Nanobody designs against ribonuclease VapC

The target is ribonuclease VapC from Gammaproteobacteria: MIVLDTNIIAALMLPVPNEKVIEWLDSQQHHHLYLPSIVIAEVRFGLQRMPSGQRQAAFFKQFSSLLQTLFIGRVLGFAQQEAEIYAILRAAREAQGKPMSICDAQIAAIARVHDFALATRNTKDFEGCGIRLINPFERLL

The starting nanobody, numbered sequentially along its chain, is: QVQLVESGGGLVQAGGSLRLSCAASGFTLDSLMVYWYRQAPGKEREWVAAIWPDSDLAEYADSVKGRFTISRDNAKNTVYLQMNSLKPEDTAVYYCYVLLDRSYWGQGTQVTVSA

A model of the two together, with the target as the first chain:
Amino acid sequence: MIVLDTNIIAALMLPVPNEKVIEWLDSQQHHHLYLPSIVIAEVRFGLQRMPSGQRQAAFFKQFSSLLQTLFIGRVLGFAQQEAEIYAILRAAREAQGKPMSICDAQIAAIARVHDFALATRNTKDFEGCGIRLINPFERLL
Amino acid sequence: QVQLVESGGGLVQAGGSLRLSCAASGFTLDSLMVYWYRQAPGKEREWVAAIWPDSDLAEYADSVKGRFTISRDNAKNTVYLQMNSLKPEDTAVYYCYVLLDRSYWGQGTQVTVSA
């Protein structure tokens, strides 16, 4: 089971998708892929900030399609259990001089509560969180 | 049963034209991003063009811009790639691709451009 970070979703939505991310996706059992509600918030916020027009509308349709098909029934929330783990992870990272953003700490907490791996381009941002890390942008052997 | 089927490939002389079709069955293409890729012998698969959901907005690789046109016909559940001014370097197997509940690739259609 694998939680996807925002940069993986962004790569899947581009008209010129990242070839390594597509190859990685093809190698996965797609029902093992999960999306944090925090990632939905980040993606939709970015789309909402785009200039109004055909391109913005097309991105919203693409993301809605992914939610209704690829991720149906596999969106993970952030509730009390995640909030407690969030505090532990974020405080530990600050004590190490490697602070996390609020969104990254929330995503890490969701992944850790479920004992899922996290797929991200920025694995260094999640080191030391007790989470298995995958970088689909790098070739795996 | 979900399928993508490419057709319209063939042998053509340099400067010629071909029209490829990507027909879907078991699902509708109208709300999906649809991509064309190609793979030449001994090379990695490369992106060629994409068409946005429910629109005529399209994106092209620099190598085909101005020569290729992607379009959709939602009534026929089909996406087209019109290829004009073909060059020998356009020789490849052409694939259509969509991401729905998983990745779907067509079987491919061969395009061969002779000098």

All structures and binding outcomes here are computed predictions, with no experimental measurement behind them.

Candidate 1. If R102->G is introduced into the binder, predicted binding stays about the same. In CDR3, R102 rests against H30 of the target, whereas glycine only grazes H30 and L70. Removing the whole side chain at no apparent cost suggests that the arginine contributes little. The starting design remains the parent sequence, the best so far and the basis for the next changes.

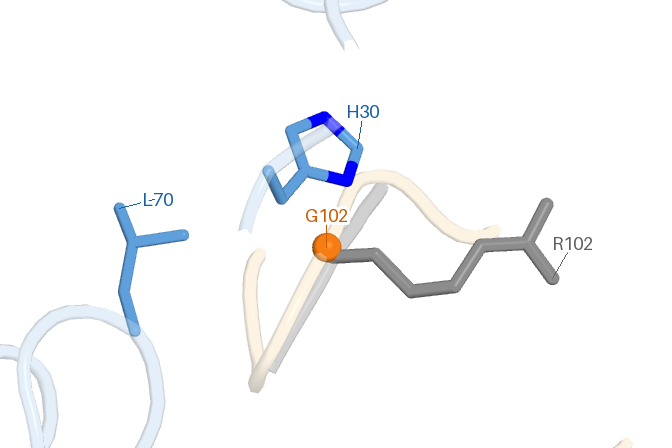
R102->G near target H30 and L70, with the old side chain in gray, the new one in orange and the target's residues in blue. Each close-up shows one of several predicted models, with close polar atoms joined by dashes; some don't hold up in repeat predictions, and the text doesn't count them.

Candidate 2. Here S31->N, L57->I and L100->M are examined together. Predicted binding is essentially unaffected. In CDR1, N31 comes near target K61 and Q62 as well as S65, but like the serine it makes only glancing contact. In CDR2, I57 lies against target Q54 and R55 just as leucine does. In CDR3, M100 keeps the contact and backbone hydrogen bond with target T69, and adds a main-chain hydrogen bond with L70 that brings no evident net gain. The changes are not kept.

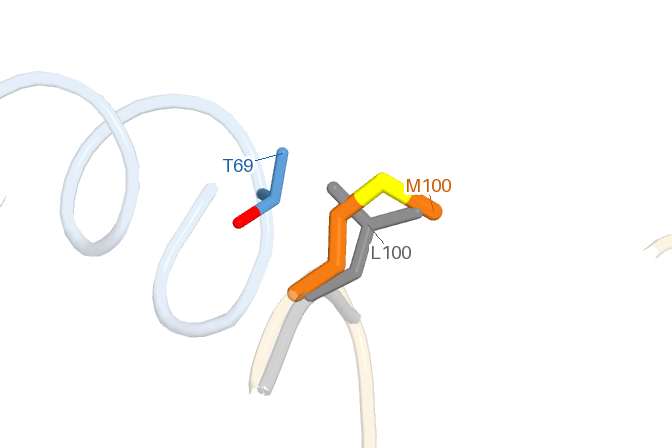
L100->M beside target T69.

Candidate 3. It is S31->L and S103->D whose consequences are reported here: predicted binding worsens sharply. The binder can no longer be placed on the target with confidence, so there are no new contacts to compare. Both serines sit at the fringe of the interface, S31 near target S65 and S103 near target L25, D26 and H30. An aspartate could be repelled by D26, and leucine could be poorly suited to a polar edge, but neither change is tested alone. The parent sequence stands.

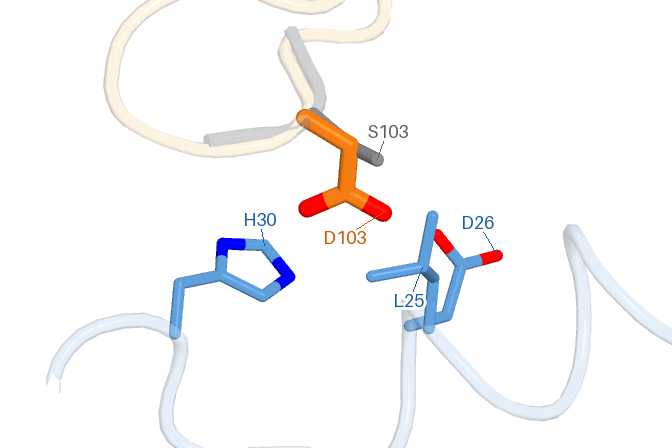
S103->D near target L25, D26 and H30.

Candidate 4. If Y35->I, S55->R and R102->N are introduced, binding is expected to weaken greatly, and no reliable pose emerges. In the parent sequence, Y35 of CDR1 hydrogen-bonds to the backbone of target L14 and leans on P17. Isoleucine has neither the hydroxyl nor the reach to do the same. The CDR2 change puts a large cation where serine just brushes target Q54, next to the target's own R55, and the CDR3 change replaces the arginine lying against target H30. Losing the tyrosine is a plausible cause, though not an isolated one, and all three are dropped.

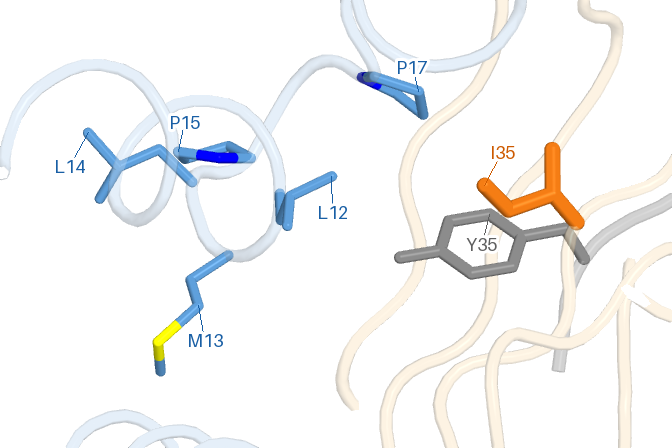
Y35->I beside the target stretch L12 to P15, and P17.

Candidate 5. Here Y35->F, L57->F and Y97->A are examined. Predicted binding is diminished. F35 lies against target P15 and P17 but cannot hydrogen-bond to L14. F57 keeps target R55 and loses Q54, while A97 gives up the tyrosine's contact with target I22. The rest of CDR3 adjusts: L99 gains target I22 but leaves L25 and L70, L100 no longer rests on T69, and S103 forms a backbone hydrogen bond to D26. The cost could come from several of these losses, and the changes are discarded.

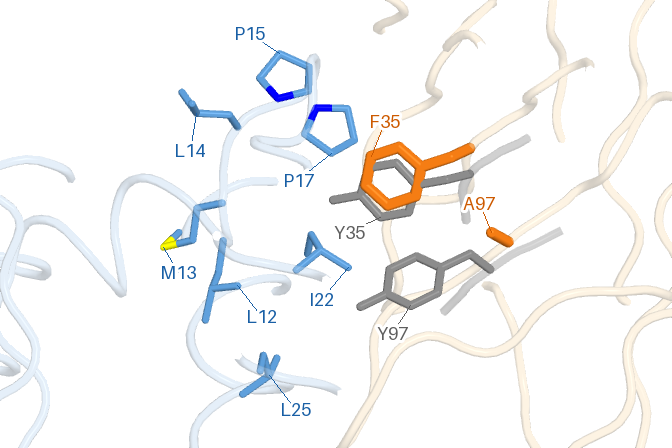
Y35->F and Y97->A with target L14, P15, P17, I22 and L25.

Candidate 6. The consequences of D54->Y are reported here: predicted binding worsens. In CDR2, D54 forms a salt bridge with target K61. Tyrosine still touches the lysine but has no charge to pair with it. Elsewhere, binder P53 loses K61 and binder M33 loses its backbone hydrogen bond to Q62, although W52 gains contact with target R55. A bulky ring disturbing its neighbours may therefore matter as much as the missing charge. The parent sequence is retained.

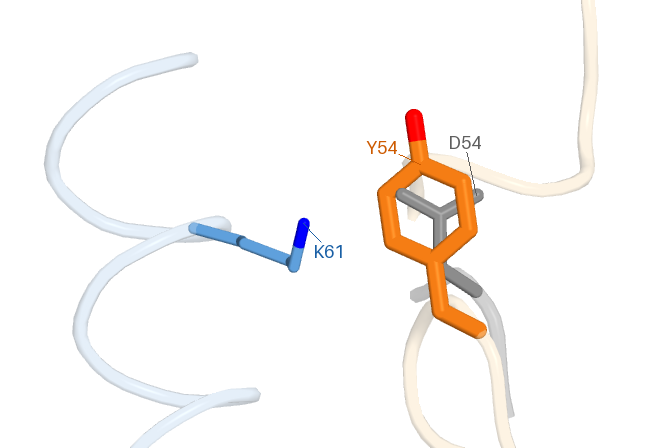
D54->Y beside target K61.

Candidate 7. If Y35->M and L100->P are introduced, predicted binding weakens drastically, leaving no trustworthy model of the complex. Methionine cannot reproduce the hydrogen bond from Y35 to target L14. Proline has no backbone NH and restricts the chain just where the L100 backbone hydrogen-bonds to target T69. Either change could be responsible, and neither is carried forward.

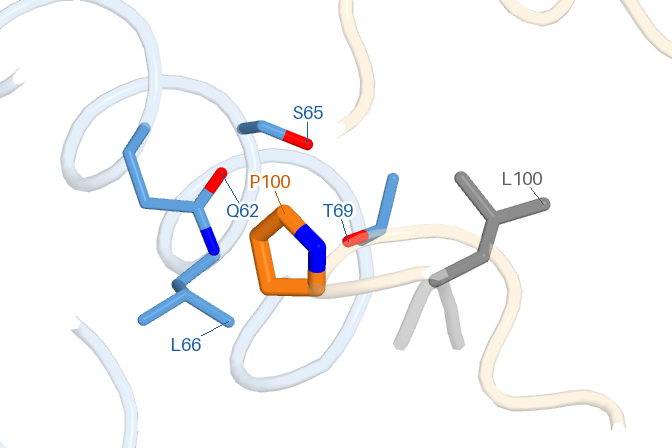
L100->P, laid onto the parent sequence's pose, with target Q62, S65, L66 and T69.

Candidate 8. Here A50->F and D101->N are examined. Predicted binding is greatly diminished, and the binder finds no dependable placement. The small A50 of CDR2 sits directly against target P15, where a phenyl ring may simply not fit. D101 of CDR3 touches target T69, and asparagine keeps its shape while removing its charge. Crowding at P15 seems the likelier explanation, but the pair cannot be separated. Both are set aside.

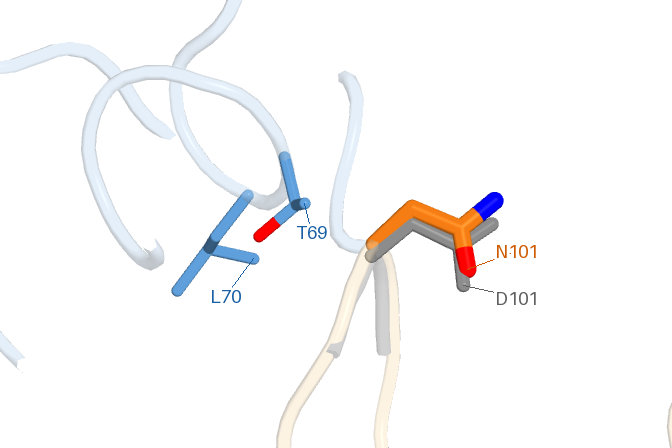
D101->N near target T69 and L70.

Candidate 9. It is W52->Y and D54->G, both in CDR2, whose consequences are reported here: predicted binding improves. Y52 keeps the tryptophan's contacts with target P15, A58 and F59, and now also lies against R55 and hydrogen-bonds to it. Tyrosine plausibly suits a site that is nonpolar on one side and polar on the other. G54 gives up the salt bridge and hardly reaches target K61, so that pairing is evidently dispensable in this setting. The credit cannot be divided between the changes, and both enter the new parent sequence.

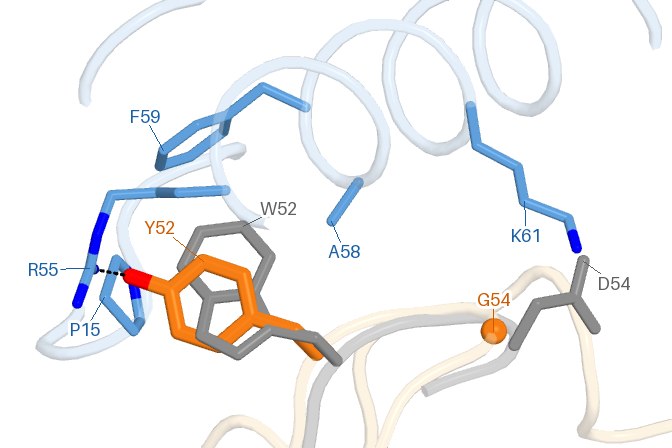
W52->Y and D54->G with target P15, R55, A58, F59 and K61.

Candidate 10. If D30->W, Y35->I and E59->W are introduced, binding is expected to weaken severely. In the current parent sequence, D30 of CDR1 pairs with target K61 and E59 of CDR2 pairs with target R55. The tryptophans remove both salt bridges, with W30 only skimming K61 and W59 retaining just P15. I35 loses the hydrogen bond to target L14 and the contact with P15, and scarcely meets P17. Binder W47 and A50 also lose their hold on P15. The damage appears to be spread over charge pairs and the loop contacts, and nothing is kept.

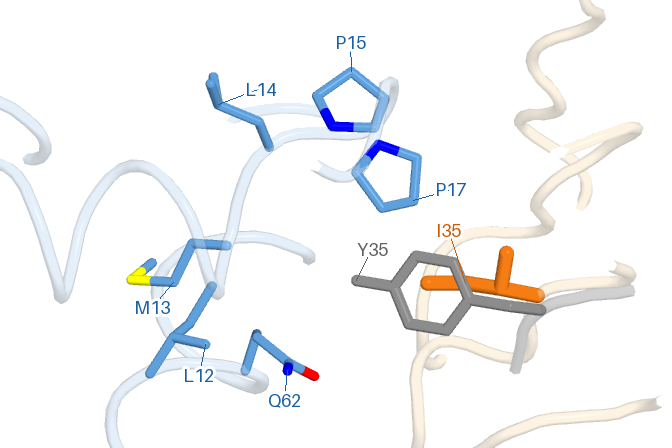
Y35->I with target L14, P15, P17 and Q62.

Candidate 11. Here Y35->F and P53->N are examined. Predicted binding is diminished. F35 preserves the ring contacts with target P15 and P17 but lacks the hydrogen bond to L14. In CDR2, N53 keeps target K61, loses Q62, and both touches A58 and hydrogen-bonds to its backbone. Binder Y37 gains target E19, while A50 and Y52 come away from P15. The result fits a role for the Y35 hydroxyl, although losing the proline's rigidity could also unsettle CDR2. The parent sequence is unchanged.

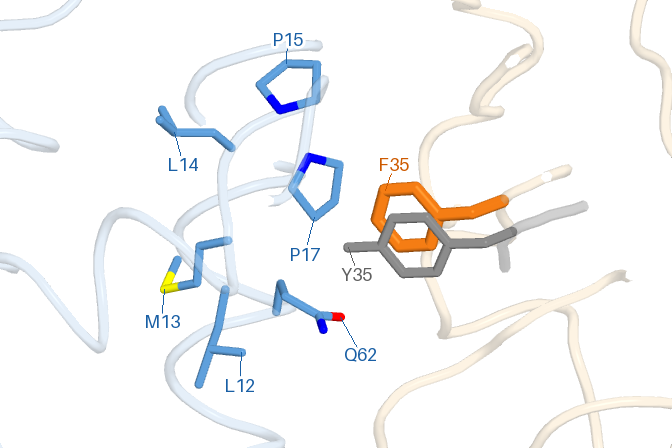
Y35->F with target L14, P15, P17 and Q62.

Candidate 12. The consequences of Y97->R are reported here: predicted binding holds. Arginine lies against target I22 as the tyrosine does, presumably through the nonpolar part of its long side chain. This CDR3 position does not seem to require an aromatic ring, but the charge brings no clear benefit, so Y97 stays.

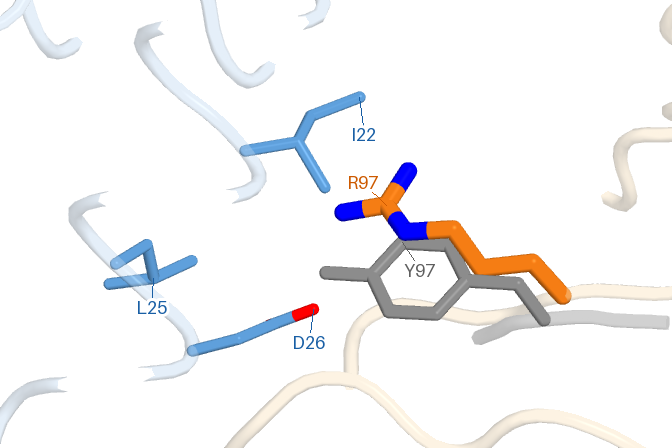
Y97->R with target I22, L25 and D26.

Candidate 13. If M33->F is introduced, binding is predicted to improve. In CDR1, methionine touches target P15 and Q62. Phenylalanine keeps both, reaches target F59, and restores the backbone hydrogen bond to Q62 seen in the starting design. In the framework, Y37 gains target E19 and W47 loses P17. The rigid ring probably fills the space between the target's proline and phenylalanine better than a flexible methionine does. This single change joins the parent sequence.

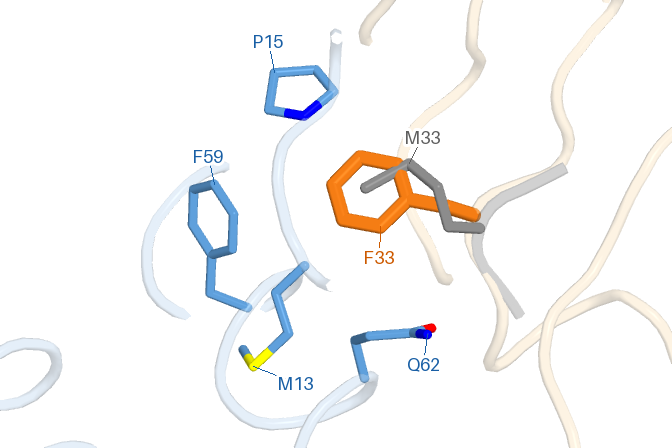
M33->F with target M13, P15, F59 and Q62.

Candidate 14. Here F33->L and R102->Y are examined. Predicted binding is strongly diminished. L33 retains target P15 and Q62, including the backbone hydrogen bond, but falls short of F59. Y102 rests against target H30 as arginine does, and binder W47 regains P17. Losing F59 is a reasonable suspect, yet the contacts do not fully explain so large a drop, and the tyrosine may contribute. Neither change is adopted.

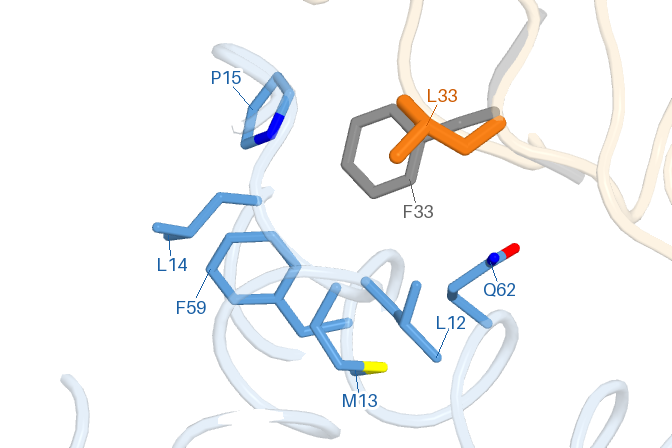
F33->L with target L12 to P15, F59 and Q62.

Candidate 15. It is L32->V, L100->V and R102->G whose consequences are reported here: predicted binding improves. In CDR1, V32 settles against target Q62, where leucine only grazes Q62 and S65. V100 keeps the contact and backbone hydrogen bond with target T69, and G102 largely withdraws from H30. Binder Y37 loses target E19, and L99 loses L70. Since R102->G alone was neutral in the starting design, the valines may be responsible, perhaps by steadying their loops, but the contacts offer little explanation. All three pass into the parent sequence.

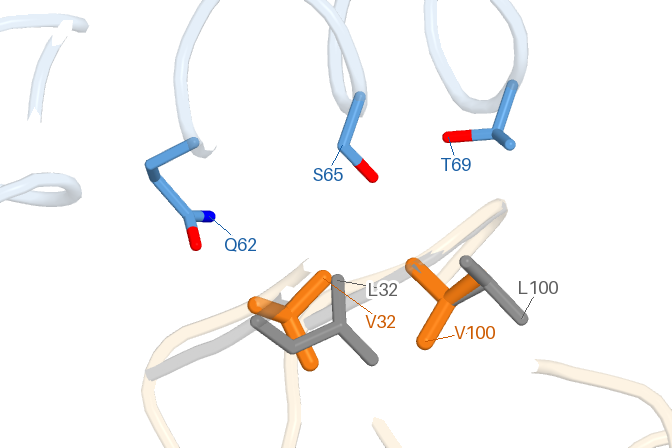
L100->V and L32->V with target Q62, S65 and T69.

Candidate 16. If F33->G is introduced, predicted binding weakens greatly. Glycine makes no lasting contact with the target, giving up P15, F59 and Q62. The effect spreads to the framework, where R45 loses its salt bridge with target E19 and W47 loses its hydrogen bond to the P15 backbone. L99 regains target L70, evidently too little to compensate. The F33 ring appears to support the surrounding interface as well as making its own contacts, and it is retained.

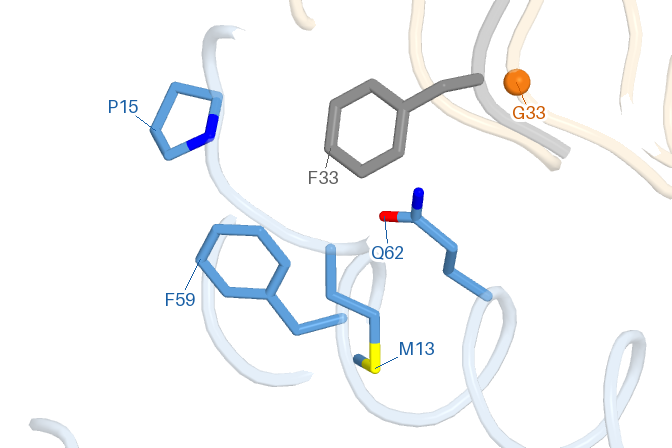
F33->G with target M13, P15, F59 and Q62.

Candidate 17. Here S31->N, F33->A and L99->K are examined. Predicted binding is severely diminished, with no credible bound arrangement. Alanine removes the ring that spans target P15, F59 and Q62. Lysine brings a charge to where L99 of CDR3 nestles among target L12, L25 and L66, a hydrophobic patch unlikely to accommodate it. The peripheral S31->N appeared in the neutral candidate 2, so the other two changes are the likelier causes. The parent sequence stands.

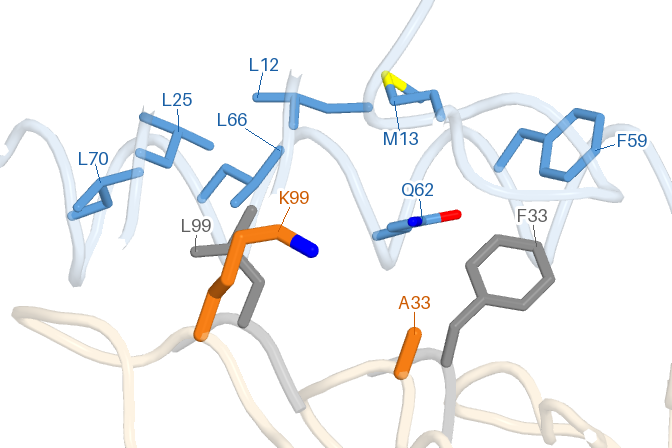
L99->K and F33->A with target L12, M13, L25, F59, Q62, L66 and L70.

Candidate 18. The consequences of F33->M are reported here: predicted binding worsens. Methionine keeps target P15 and Q62, along with the backbone hydrogen bond, but loses F59. Binder L99 gains contact with target L70 and V100 gains a main-chain hydrogen bond to it, without making up the difference. This reversal mirrors candidate 13 and supports the inference that reaching F59 is what sets phenylalanine apart. The change is not kept.

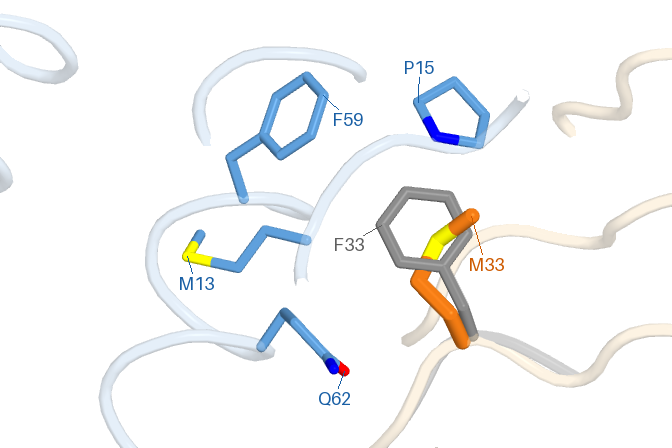
F33->M with target M13, P15, F59 and Q62.

The best design overall is candidate 15, which carries L32->V, M33->F, W52->Y, D54->G, L100->V and R102->G. It has a confidently modelled interface and is predicted to bind far better than the starting nanobody.

Its sequence is: QVQLVESGGGLVQAGGSLRLSCAASGFTLDSVFVYWYRQAPGKEREWVAAIYPGSDLAEYADSVKGRFTISRDNAKNTVYLQMNSLKPEDTAVYYCYVLVDGSYWGQGTQVTVSA

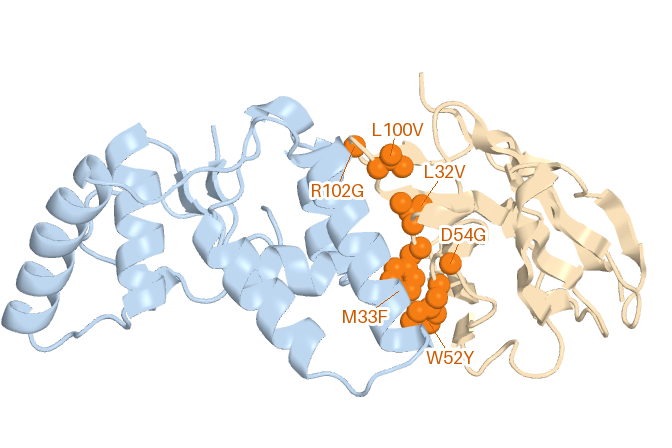
The whole final complex, with the target in pale blue, the binder in pale orange and the side chains that differ from the start as orange spheres.

The predictions favor a binder that closely surrounds the target loop from L14 to P17 while also meeting the helix that bears R55, F59 and Q62. The firmest preference is for phenylalanine at binder position 33, spanning target P15, F59 and Q62, since methionine does worse and glycine far worse. Tyrosine is favored at 35, where it hydrogen-bonds to the target's L14 backbone. Every candidate replacing it fares worse, though always with other changes present. Tyrosine at 52, introduced together with glycine at 54, combines nonpolar contact with a hydrogen bond to target R55. A small A50 and the framework W47 complete the enclosure of P15.

In CDR3, the models favor a hydrophobic residue at 99 against target L12, L25 and L66, and a residue at 100 that preserves the backbone hydrogen bond to T69, as leucine, methionine and valine all do. Position 97 accepts tyrosine or arginine against target I22, and 102 needs no side chain. Around this core, the best design pairs binder D30, E59 and R45 with target K61, R55 and E19 respectively, and hydrogen-bonds S103 and W105 to target D26, though none of these is tested in isolation.

The predictions argue most directly against shrinking position 33 or putting a bulky ring such as tyrosine at 54. On the weaker evidence of combined changes, they also disfavor losing Y35, crowding position 50, replacing the acids at 30 and 59 with tryptophan, and placing a charge at 99, proline at 100 or an acid at 103 next to target D26.